# Exploring a minibinder's interface with pyridoxamine 5'-phosphate oxidase

The target was a bacterial protein annotated as pyridoxamine 5'-phosphate oxidase, or possibly one domain of it.

Target sequence: MAKNKVAVIAKAMKDLDICMMSTNGPRGAVNTRPMSNNRDVRYDGESFFFSYTNTRKVRDIKRSASVSLSFTGKSGTYFIVNGKARLIKDKNTWEQHWDESLNQWFPKGIDTPGIVLIAVQASGIKYWMNYKEGDIELDR

The site lay mostly on the target's strands, with an arginine-bearing helix nearby. The binder, 68 residues long, met it with its first helix and first strand.

Starting binder: SSFSAEELFLVKKKIKTIKKFVPVLFKQSKGKPQTFEFDNFTVKVWKENGKIILKVKLKDGRTYELEL

Folding the sequences together gives this model.
Amino acid sequence: MAKNKVAVIAKAMKDLDICMMSTNGPRGAVNTRPMSNNRDVRYDGESFFFSYTNTRKVRDIKRSASVSLSFTGKSGTYFIVNGKARLIKDKNTWEQHWDESLNQWFPKGIDTPGIVLIAVQASGIKYWMNYKEGDIELDR
Amino acid sequence: SSFSAEELFLVKKKIKTIKKFVPVLFKQSKGKPQTFEFDNFTVKVWKENGKIILKVKLKDGRTYELEL
Repeated sequence: MAKNKVAVIAKAMKDLDICMMSTNGPRGAVNTRPMSNNRDVRYDGESFFFSYTNTRKVRDIKRSASVSLSFTGKSGTYFIVNGKARLIKDKNTWEQHWDESLNQWFPKGIDTPGIVLIAVQASGIKYWMNYKEGDIELDR
Repeated sequence: SSFSAEELFLVKKKIKTIKKFVPVLFKQSKGKPQTFEFDNFTVKVWKENGKIILKVKLKDGRTYELEL
């Protein structure tokens, strides 16, 4: 049942270029910024984002790994992915996720100093789509 | 206190993006304040008395408050 619902979410995500990543700041603050959704990879419960290390989002994640990814689609379709972020510094893993379109944000490509890969593993997805709402709980 | 034409265009574009995401963000947060981070400014967004309030803060310290 959960696999079937994740497949529906994955299909809807293929149409969405951006999401909003919300991270936890000091004293309960919520900090939010747009992130590029990689539409070339079918969503399986984990999302990957490259970032500069010296950013508020990375500082927030180091303080608290809990993050949310919010998606807005057509006709009242919405998702919220709640999960935990990991900061990946392994260049072999970066190569598996690198796309040449990222060169516009990272001047020396994958060799740009100060890169980190953020992996967000979903623990749950709240959705509003097809005039229905529900929750998907994902196993660890 | 006037925006440049470039600043105004960029701020309006990001507010339009925030408006697109407000329904999903507030389904979970119940209107708790959030700060949106963009390259050249931030926008704090919260719900107050059933209304959605935005406070734009530019890098030079100028601020604007508006109702969505």

All structures and binding effects described here were computed, and none has been tested experimentally. Each trial made one or more replacements in the incumbent, the best design up to that point, and was compared with it.

## The helix and the paired strand

Trial 1 changed the binder's Phe9 to Glu, Pro23 to Lys and Glu37 to Asp. Phe9 had no stable target contact, and Pro23 rested against target Tyr78. Glu37 paired its backbone with target Thr32 and formed salt bridges with target Arg33 and Arg56. Together, the changes were predicted to hurt binding severely. The variant could not be placed reliably on the target, and no single replacement could be blamed.

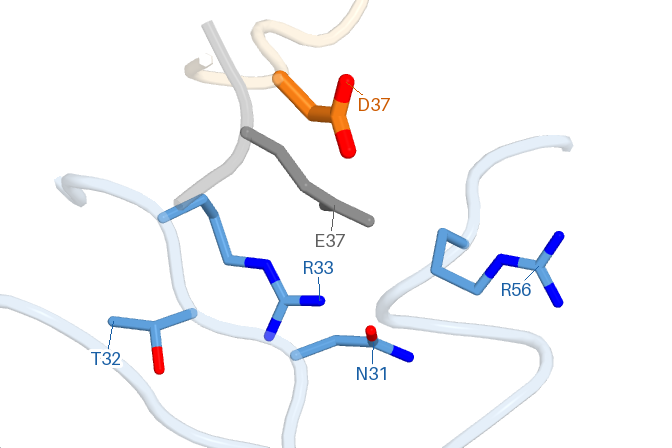
Glu37 to Asp beside target Thr32, Arg33 and Arg56, with the old side chain gray, the new one orange and target residues blue. The close-ups each come from a single predicted structure, whose polar contacts are dashed; only those that persist from model to model count as bonds in the text.

Trial 2 changed Phe38 to Met, at a strand position that touched target Pro34. Against the incumbent, the variant lost on predicted affinity. Methionine kept that contact, while the binder's Leu25 shifted from target Ser70 to Thr32. A flexible chain may have supported the local packing less well than a flat ring.

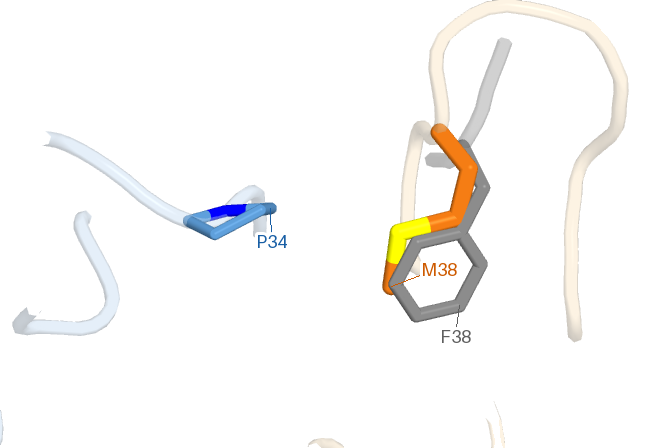
Phe38 to Met beside target Pro34.

Trial 3 changed Pro23 to Tyr, at the helix position lying against target Tyr78. The replacement greatly weakened computed binding, and no dependable arrangement of the complex emerged. Proline's compact ring may have suited this spot, or shaped the helix, in a way tyrosine could not.

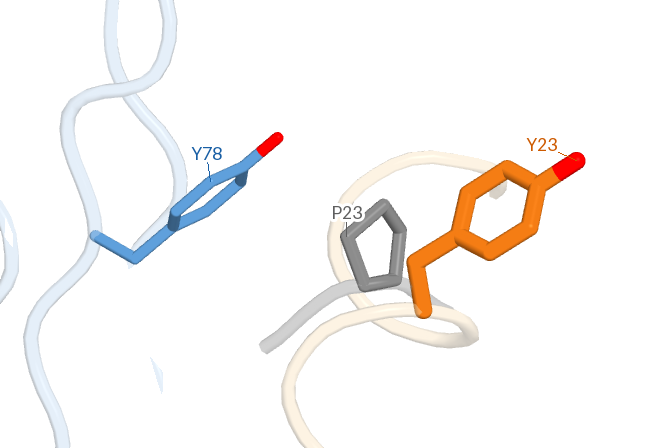
Pro23 to Tyr near target Tyr78, overlaid on the earlier design's pose.

Trial 4 changed the same Pro23 to Gly, which has no side chain to offer target Tyr78. Modeling indicated a much weaker interface, again with an uncertain placement. Since both a large and a tiny residue fared badly, excess bulk could not be the whole explanation. Proline's particular shape and backbone restraint probably mattered.

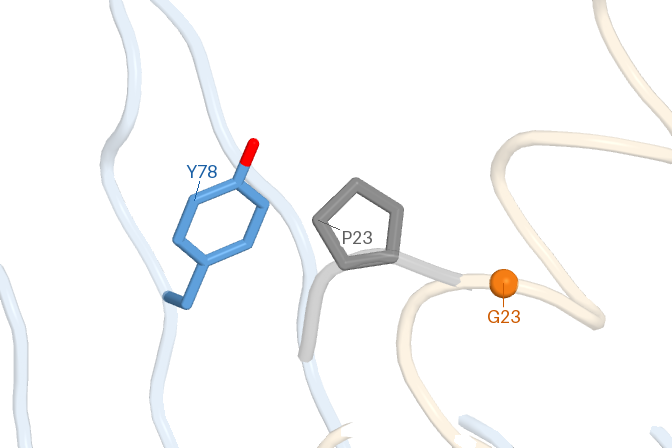
Pro23 to Gly near target Tyr78, overlaid on the earlier design's pose.

Trial 5 changed Lys32 to Arg, Glu37 to Asp and Phe38 to Val. The binder's Lys32, in a loop, only grazed target Gly28, while Glu37 held target Arg33 and Arg56 and Phe38 touched target Pro34. The combination was predicted to hurt binding badly. With no trustworthy model of the complex, the cause remained unresolved.

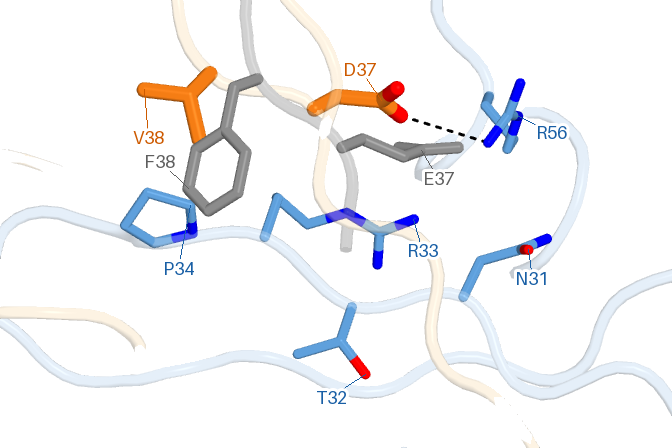
Glu37 to Asp and Phe38 to Val near target Thr32, Arg33, Pro34 and Arg56.

Trial 6 changed Glu37 to Lys, reversing the charge that faced target Arg33 and Arg56. The variant fell far behind the incumbent in predicted affinity. The salt bridges vanished, and the lysine sat close to target Arg56. Repulsion between positive charges probably compounded the loss of attraction.

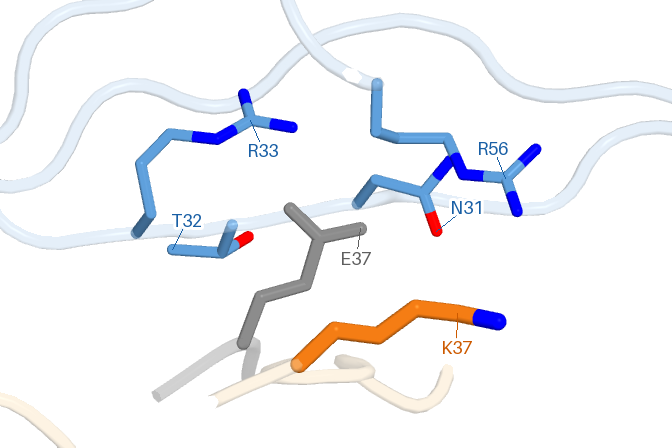
Glu37 to Lys beside target Arg33 and Arg56.

## Along the binder's strands

Trial 7 changed Phe36 to Val, where the ring had lain against target Met20 and Thr32. This replacement greatly strengthened predicted binding, and the variant became the incumbent. Valine touched only target Thr32. In the helix, Gln28 gained a hydrogen bond to target Ser22, while Phe21 and Leu25 lost contact with target Ser70. Valine favors strands, and its smaller size may have let the helix settle more comfortably. The gain came despite lost contacts, a reminder that touching more is not always fitting better.

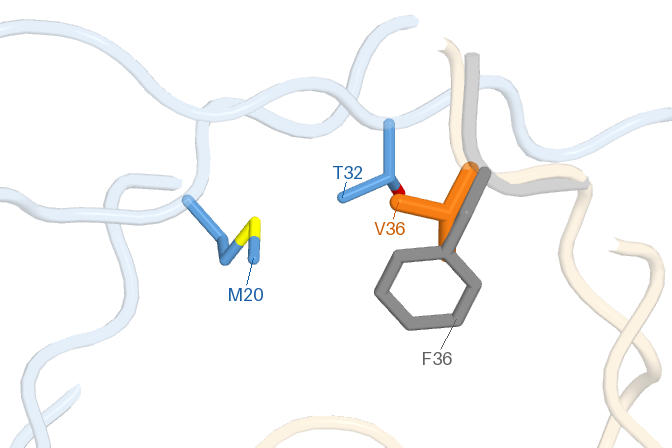
Phe36 to Val beside target Met20 and Thr32.

Trial 8 changed Thr35 to Phe, at a position whose backbone was hydrogen-bonded to target Val30 and Thr32. The model indicated a weaker interface. The backbone bonds survived, the ring reached target Ala29, and the binder's Phe21 regained target Ser70, so the contacts did not explain the decline. Threonine's branched, polar side chain may simply have suited this strand position better.

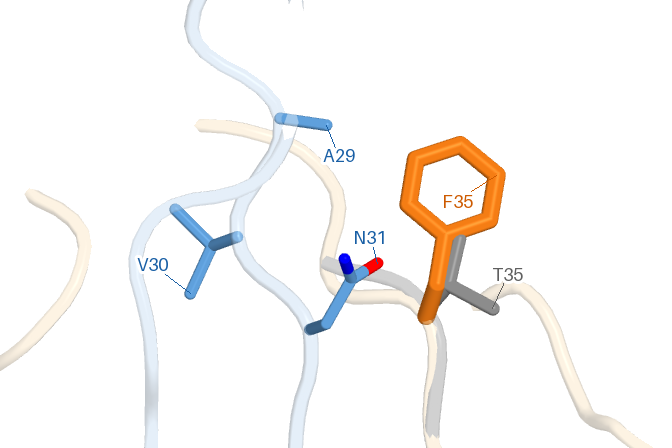
Thr35 to Phe near target Ala29, Val30 and Asn31.

Trial 9 changed Thr42 to Asp, at a second-strand position with no lasting target contact. The change was predicted to be roughly neutral for binding and was not kept. Aspartate did form a salt bridge with target Arg56. Such a pair may gain little overall, because both charges must give up favorable interactions with water.

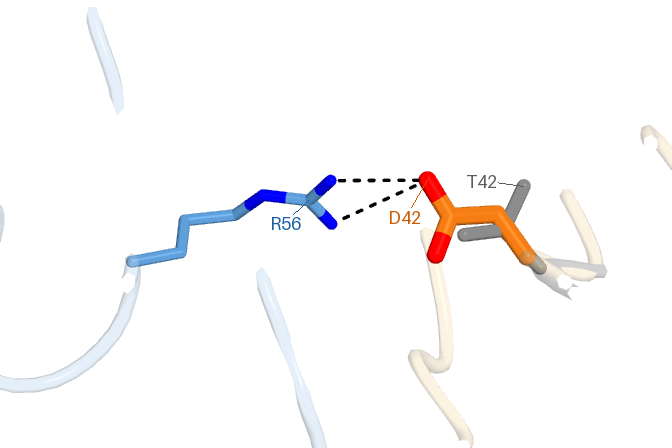
Thr42 to Asp beside target Arg56.

Trial 10 changed Ser2 to Asn, Gln34 to Phe and Tyr64 to Glu. Only Gln34 had engaged the target, touching its Val30 and hydrogen-bonding to its Thr32. This variant won on predicted affinity and became the incumbent, with all three replacements carried forward. Phe34 stayed against target Val30 without the hydrogen bond, and the other two remained out of contact. The binder's Ile18, Leu25 and Lys27 picked up target Met20, Thr32 and Tyr78, respectively, while Phe38 left target Pro34. A ring beside a valine offered plausible hydrophobic packing, but its contribution was not isolated.

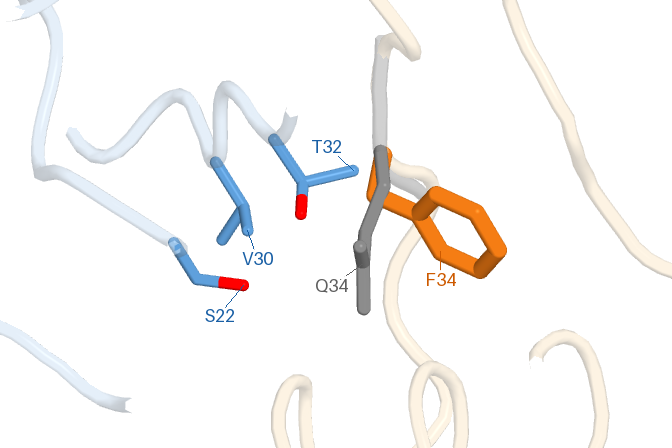
Gln34 to Phe near target Ser22, Val30 and Thr32.

## The helix beside target Thr72

Trial 11 changed Lys20 to Ala. The lysine had leaned against target Thr72 and made a backbone hydrogen bond to it. The replacement left computed binding about as it was and was not adopted. Alanine only brushed target Thr72 and Tyr78, and the binder's Gln28 lost a hydrogen bond to target Ser68. The long, charged side chain apparently contributed little.

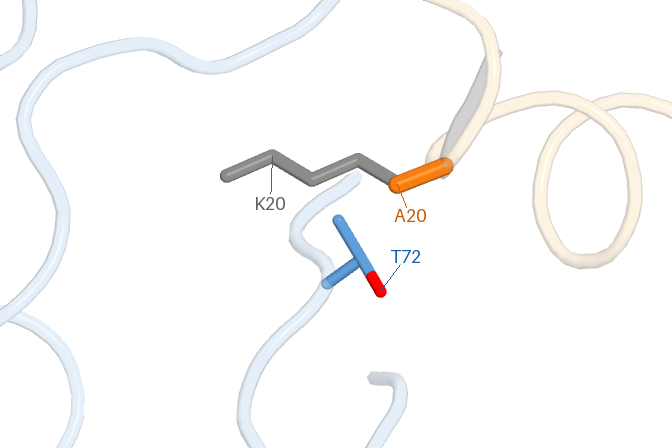
Lys20 to Ala beside target Thr72.

Trial 12 changed Phe21 to Arg, where the ring had nestled among target Ile18, Cys19, Met20, Phe71 and Thr72. According to the model, the interface weakened. Of that patch, arginine kept only Met20 and Thr72, and the binder's Lys20 and Pro23 lost their hold on target Thr72 and Tyr78. New hydrogen bonds from Gln28 to target Ser70 and the Met20 backbone did not compensate. This largely nonpolar surface probably suited a ring better than a charged chain.

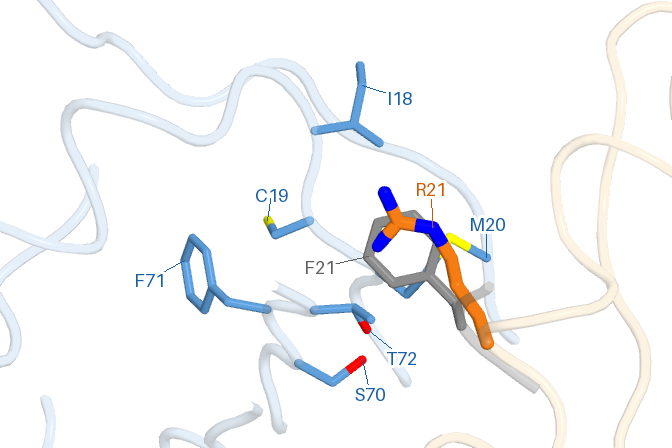
Phe21 to Arg among target Ile18, Cys19, Met20, Ser70, Phe71 and Thr72.

## Around target Arg33 and Arg56

Trial 13 changed Glu37 to Asp alone, shortening the acid that bridged to target Arg33 and Arg56. The change was predicted to be neutral, so glutamate stayed. Aspartate packed less against the arginines but preserved the salt bridges and backbone pairing, which probably sufficed. This cast suspicion on its companion replacements in trials 1 and 5, although those trials used an earlier incumbent.

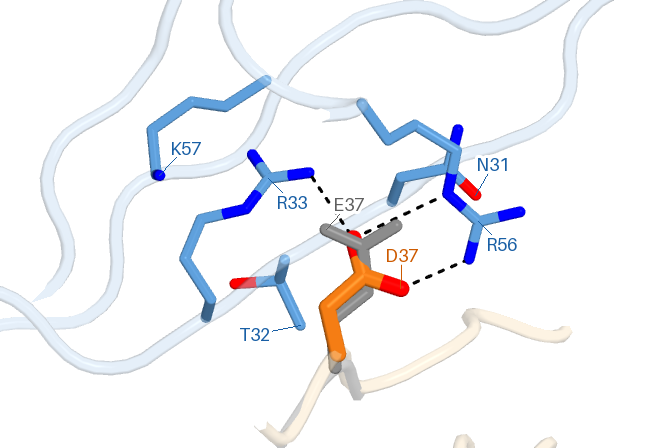
Glu37 to Asp near target Asn31, Thr32, Arg33, Arg56 and Lys57.

Trial 14 changed Lys20 to Tyr, Thr35 to Asp and Glu37 to Ser. Lys20 had contacted target Thr72, Thr35 had paired with target Val30 and Thr32, and Glu37 had engaged the arginines. The variant lost heavily to the incumbent on predicted affinity. Strand pairing persisted, but Tyr20 touched target Thr72 without the backbone hydrogen bond, and Ser37 reached neither arginine. That last loss was a plausible cause, though inseparable here from the other changes.

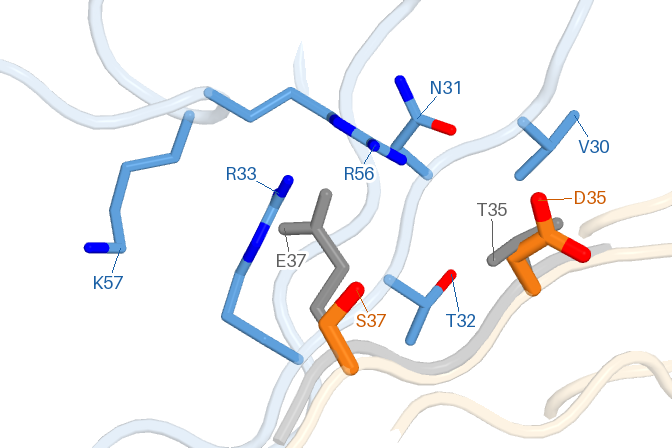
Glu37 to Ser and Thr35 to Asp near target Val30, Thr32, Arg33 and Arg56.

Trial 15 changed Glu37 to Gln, keeping the length of the arginines' partner while removing its charge. Predicted binding stayed essentially as it was, and the incumbent remained. Glutamine formed no salt bridges, but it lay against target Arg33 and Arg56 and hydrogen-bonded to target Asn31. Packing and a neutral polar contact could apparently stand in for the charge.

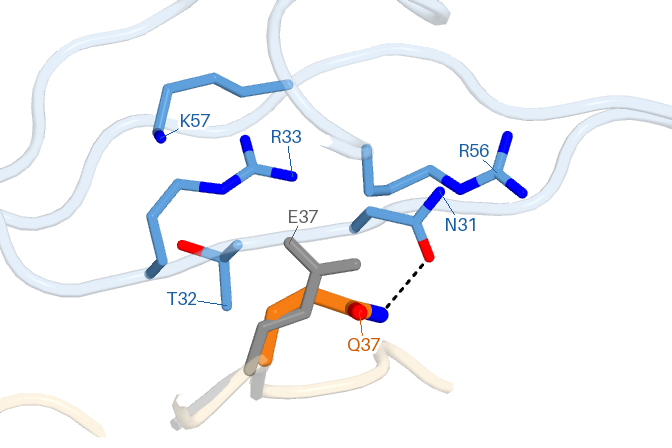
Glu37 to Gln beside target Asn31, Arg33 and Arg56.

Trial 16 changed Glu37 to Ala, leaving a methyl group in place of the chain that reached those arginines. The modeled interface weakened sharply. Only the backbone pairing with target Thr32 remained at this position, and the binder's Ile18 and Gln28 lost contacts with target Met20 and Ser68. Taken together, the variants suggested a need for a side chain that engaged the arginines, through either opposite charge or packing backed by a hydrogen bond.

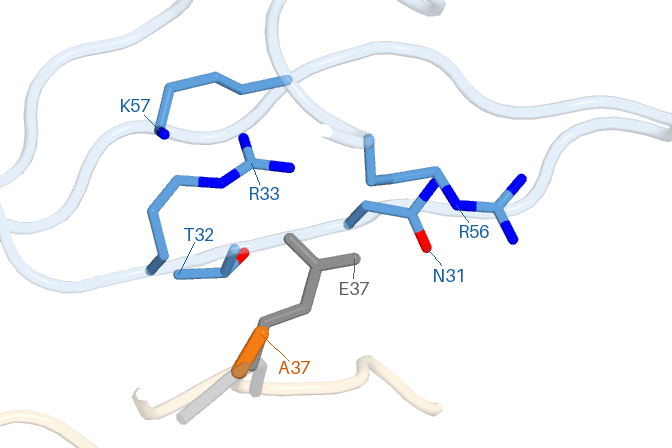
Glu37 to Ala near target Asn31, Thr32, Arg33 and Arg56.

## Where helix and strand meet the target's sheet

Trial 17 changed Gln28 to His, Glu37 to Asp and Ile53 to Met. Gln28 had hydrogen-bonded to target Ser22 and Ser68 and touched target Ile80, Glu37 held its salt bridges, and Ile53 had no steady target contact. The set was predicted to be neutral and was not retained. Histidine touched target Ser22 and kept the Ser68 bond, Asp37 kept the salt bridges, and Met53 stayed clear of the target. Preserving the main polar contacts may have been enough.

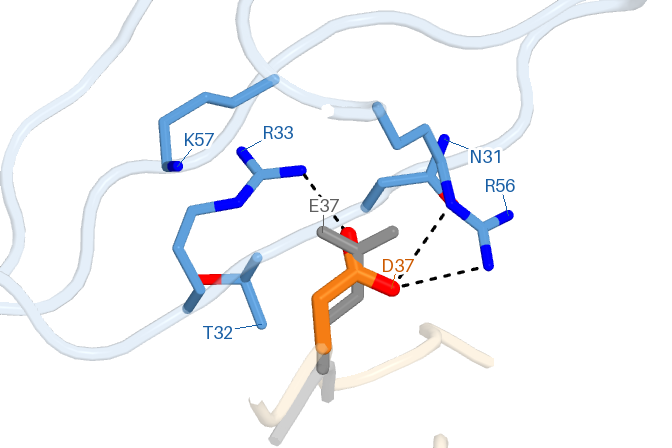
Glu37 to Asp beside target Thr32, Arg33 and Arg56.

Trial 18 changed Lys14 to Asn, Phe34 to Gln and Val36 to Ile. Lys14 had no consistent target contact, while Phe34 touched target Val30 and Val36 touched target Thr32. Against the incumbent, the variant lost on predicted affinity. Gln34 recovered its hydrogen bond to target Thr32, and Ile36 still touched that residue. However, Gln28 lost its bonds to target Ser22 and Ser68, and the binder's Ile18 left target Met20. The result fitted a preference for a ring at 34 or a small residue at 36, without establishing either.

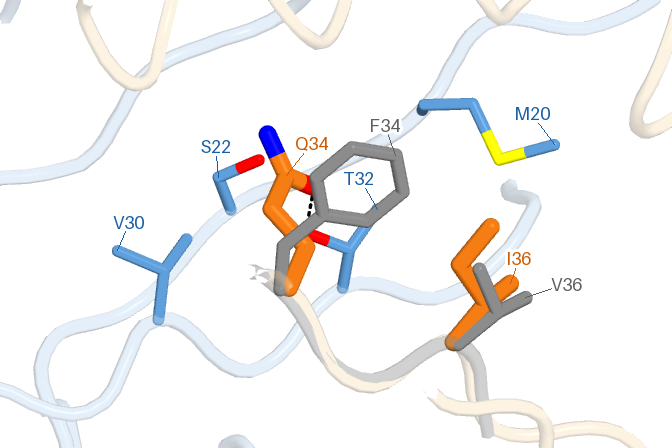
Phe34 to Gln and Val36 to Ile near target Met20, Ser22, Val30 and Thr32.

Trial 19 changed Leu25 to Ala, at a helix position nestled against target Met20 and Thr32. The replacement weakened computed binding. Alanine made no stable target contact, and the binder's Pro23 and Val24 slipped from target Tyr78 and Ser70. New contacts, including a hydrogen bond from Lys27 to target Tyr78, did not offset this. Leucine probably filled a space that helped seat the helix.

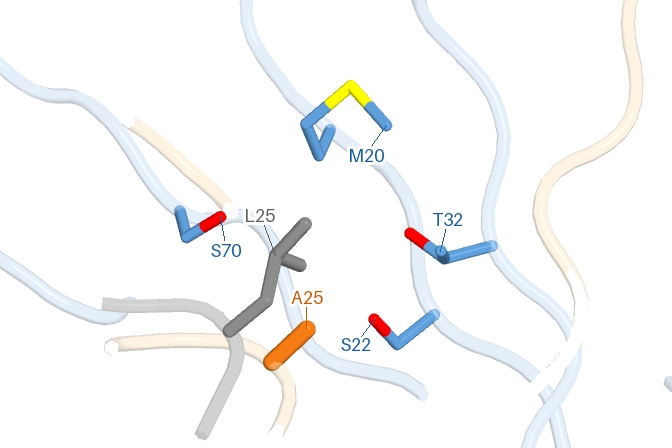
Leu25 to Ala near target Met20, Ser22, Thr32 and Ser70.

## The whole interface

The best design was the one from trial 10, carrying Ser2 to Asn, Gln34 to Phe, Phe36 to Val and Tyr64 to Glu. It was predicted to bind far better than the starting design, with a confidently modeled interface.

Final binder: SNFSAEELFLVKKKIKTIKKFVPVLFKQSKGKPFTVEFDNFTVKVWKENGKIILKVKLKDGRTEELEL

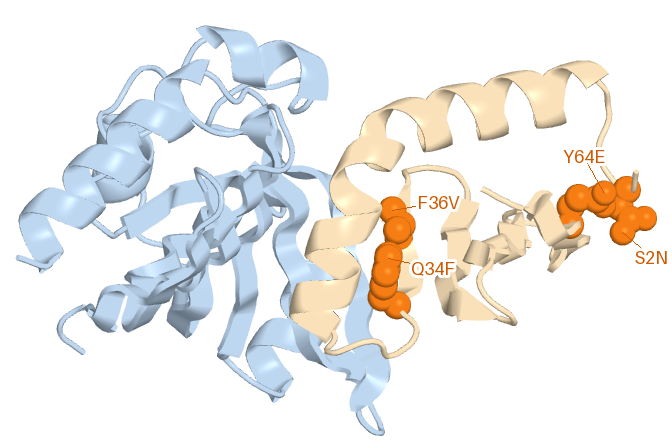
The final complex, with the target pale blue, the binder pale orange and side chains that differ from the start shown as orange spheres.

On the binder's helix, the predictions favored Phe21 on the patch around target Met20, Pro23 against target Tyr78, and a leucine-sized hydrophobic residue at 25. Val24 and Lys27 also lay against target Tyr78 but were never varied. Position 28 supplied hydrogen bonding to the target's serines, while Lys20 could be trimmed to alanine.

On the strand, the predictions favored backbone pairing with target Val30 and Thr32, threonine at 35 and, above all, a compact valine at 36. Phenylalanine at 34 was supported only in combination. Position 37 needed to engage target Arg33 and Arg56, which Glu, Asp and Gln all did. The models argued against lysine or alanine at 37, arginine at 21, alanine at 25, phenylalanine at 35 or 36, methionine at 38, and the replacement of Pro23.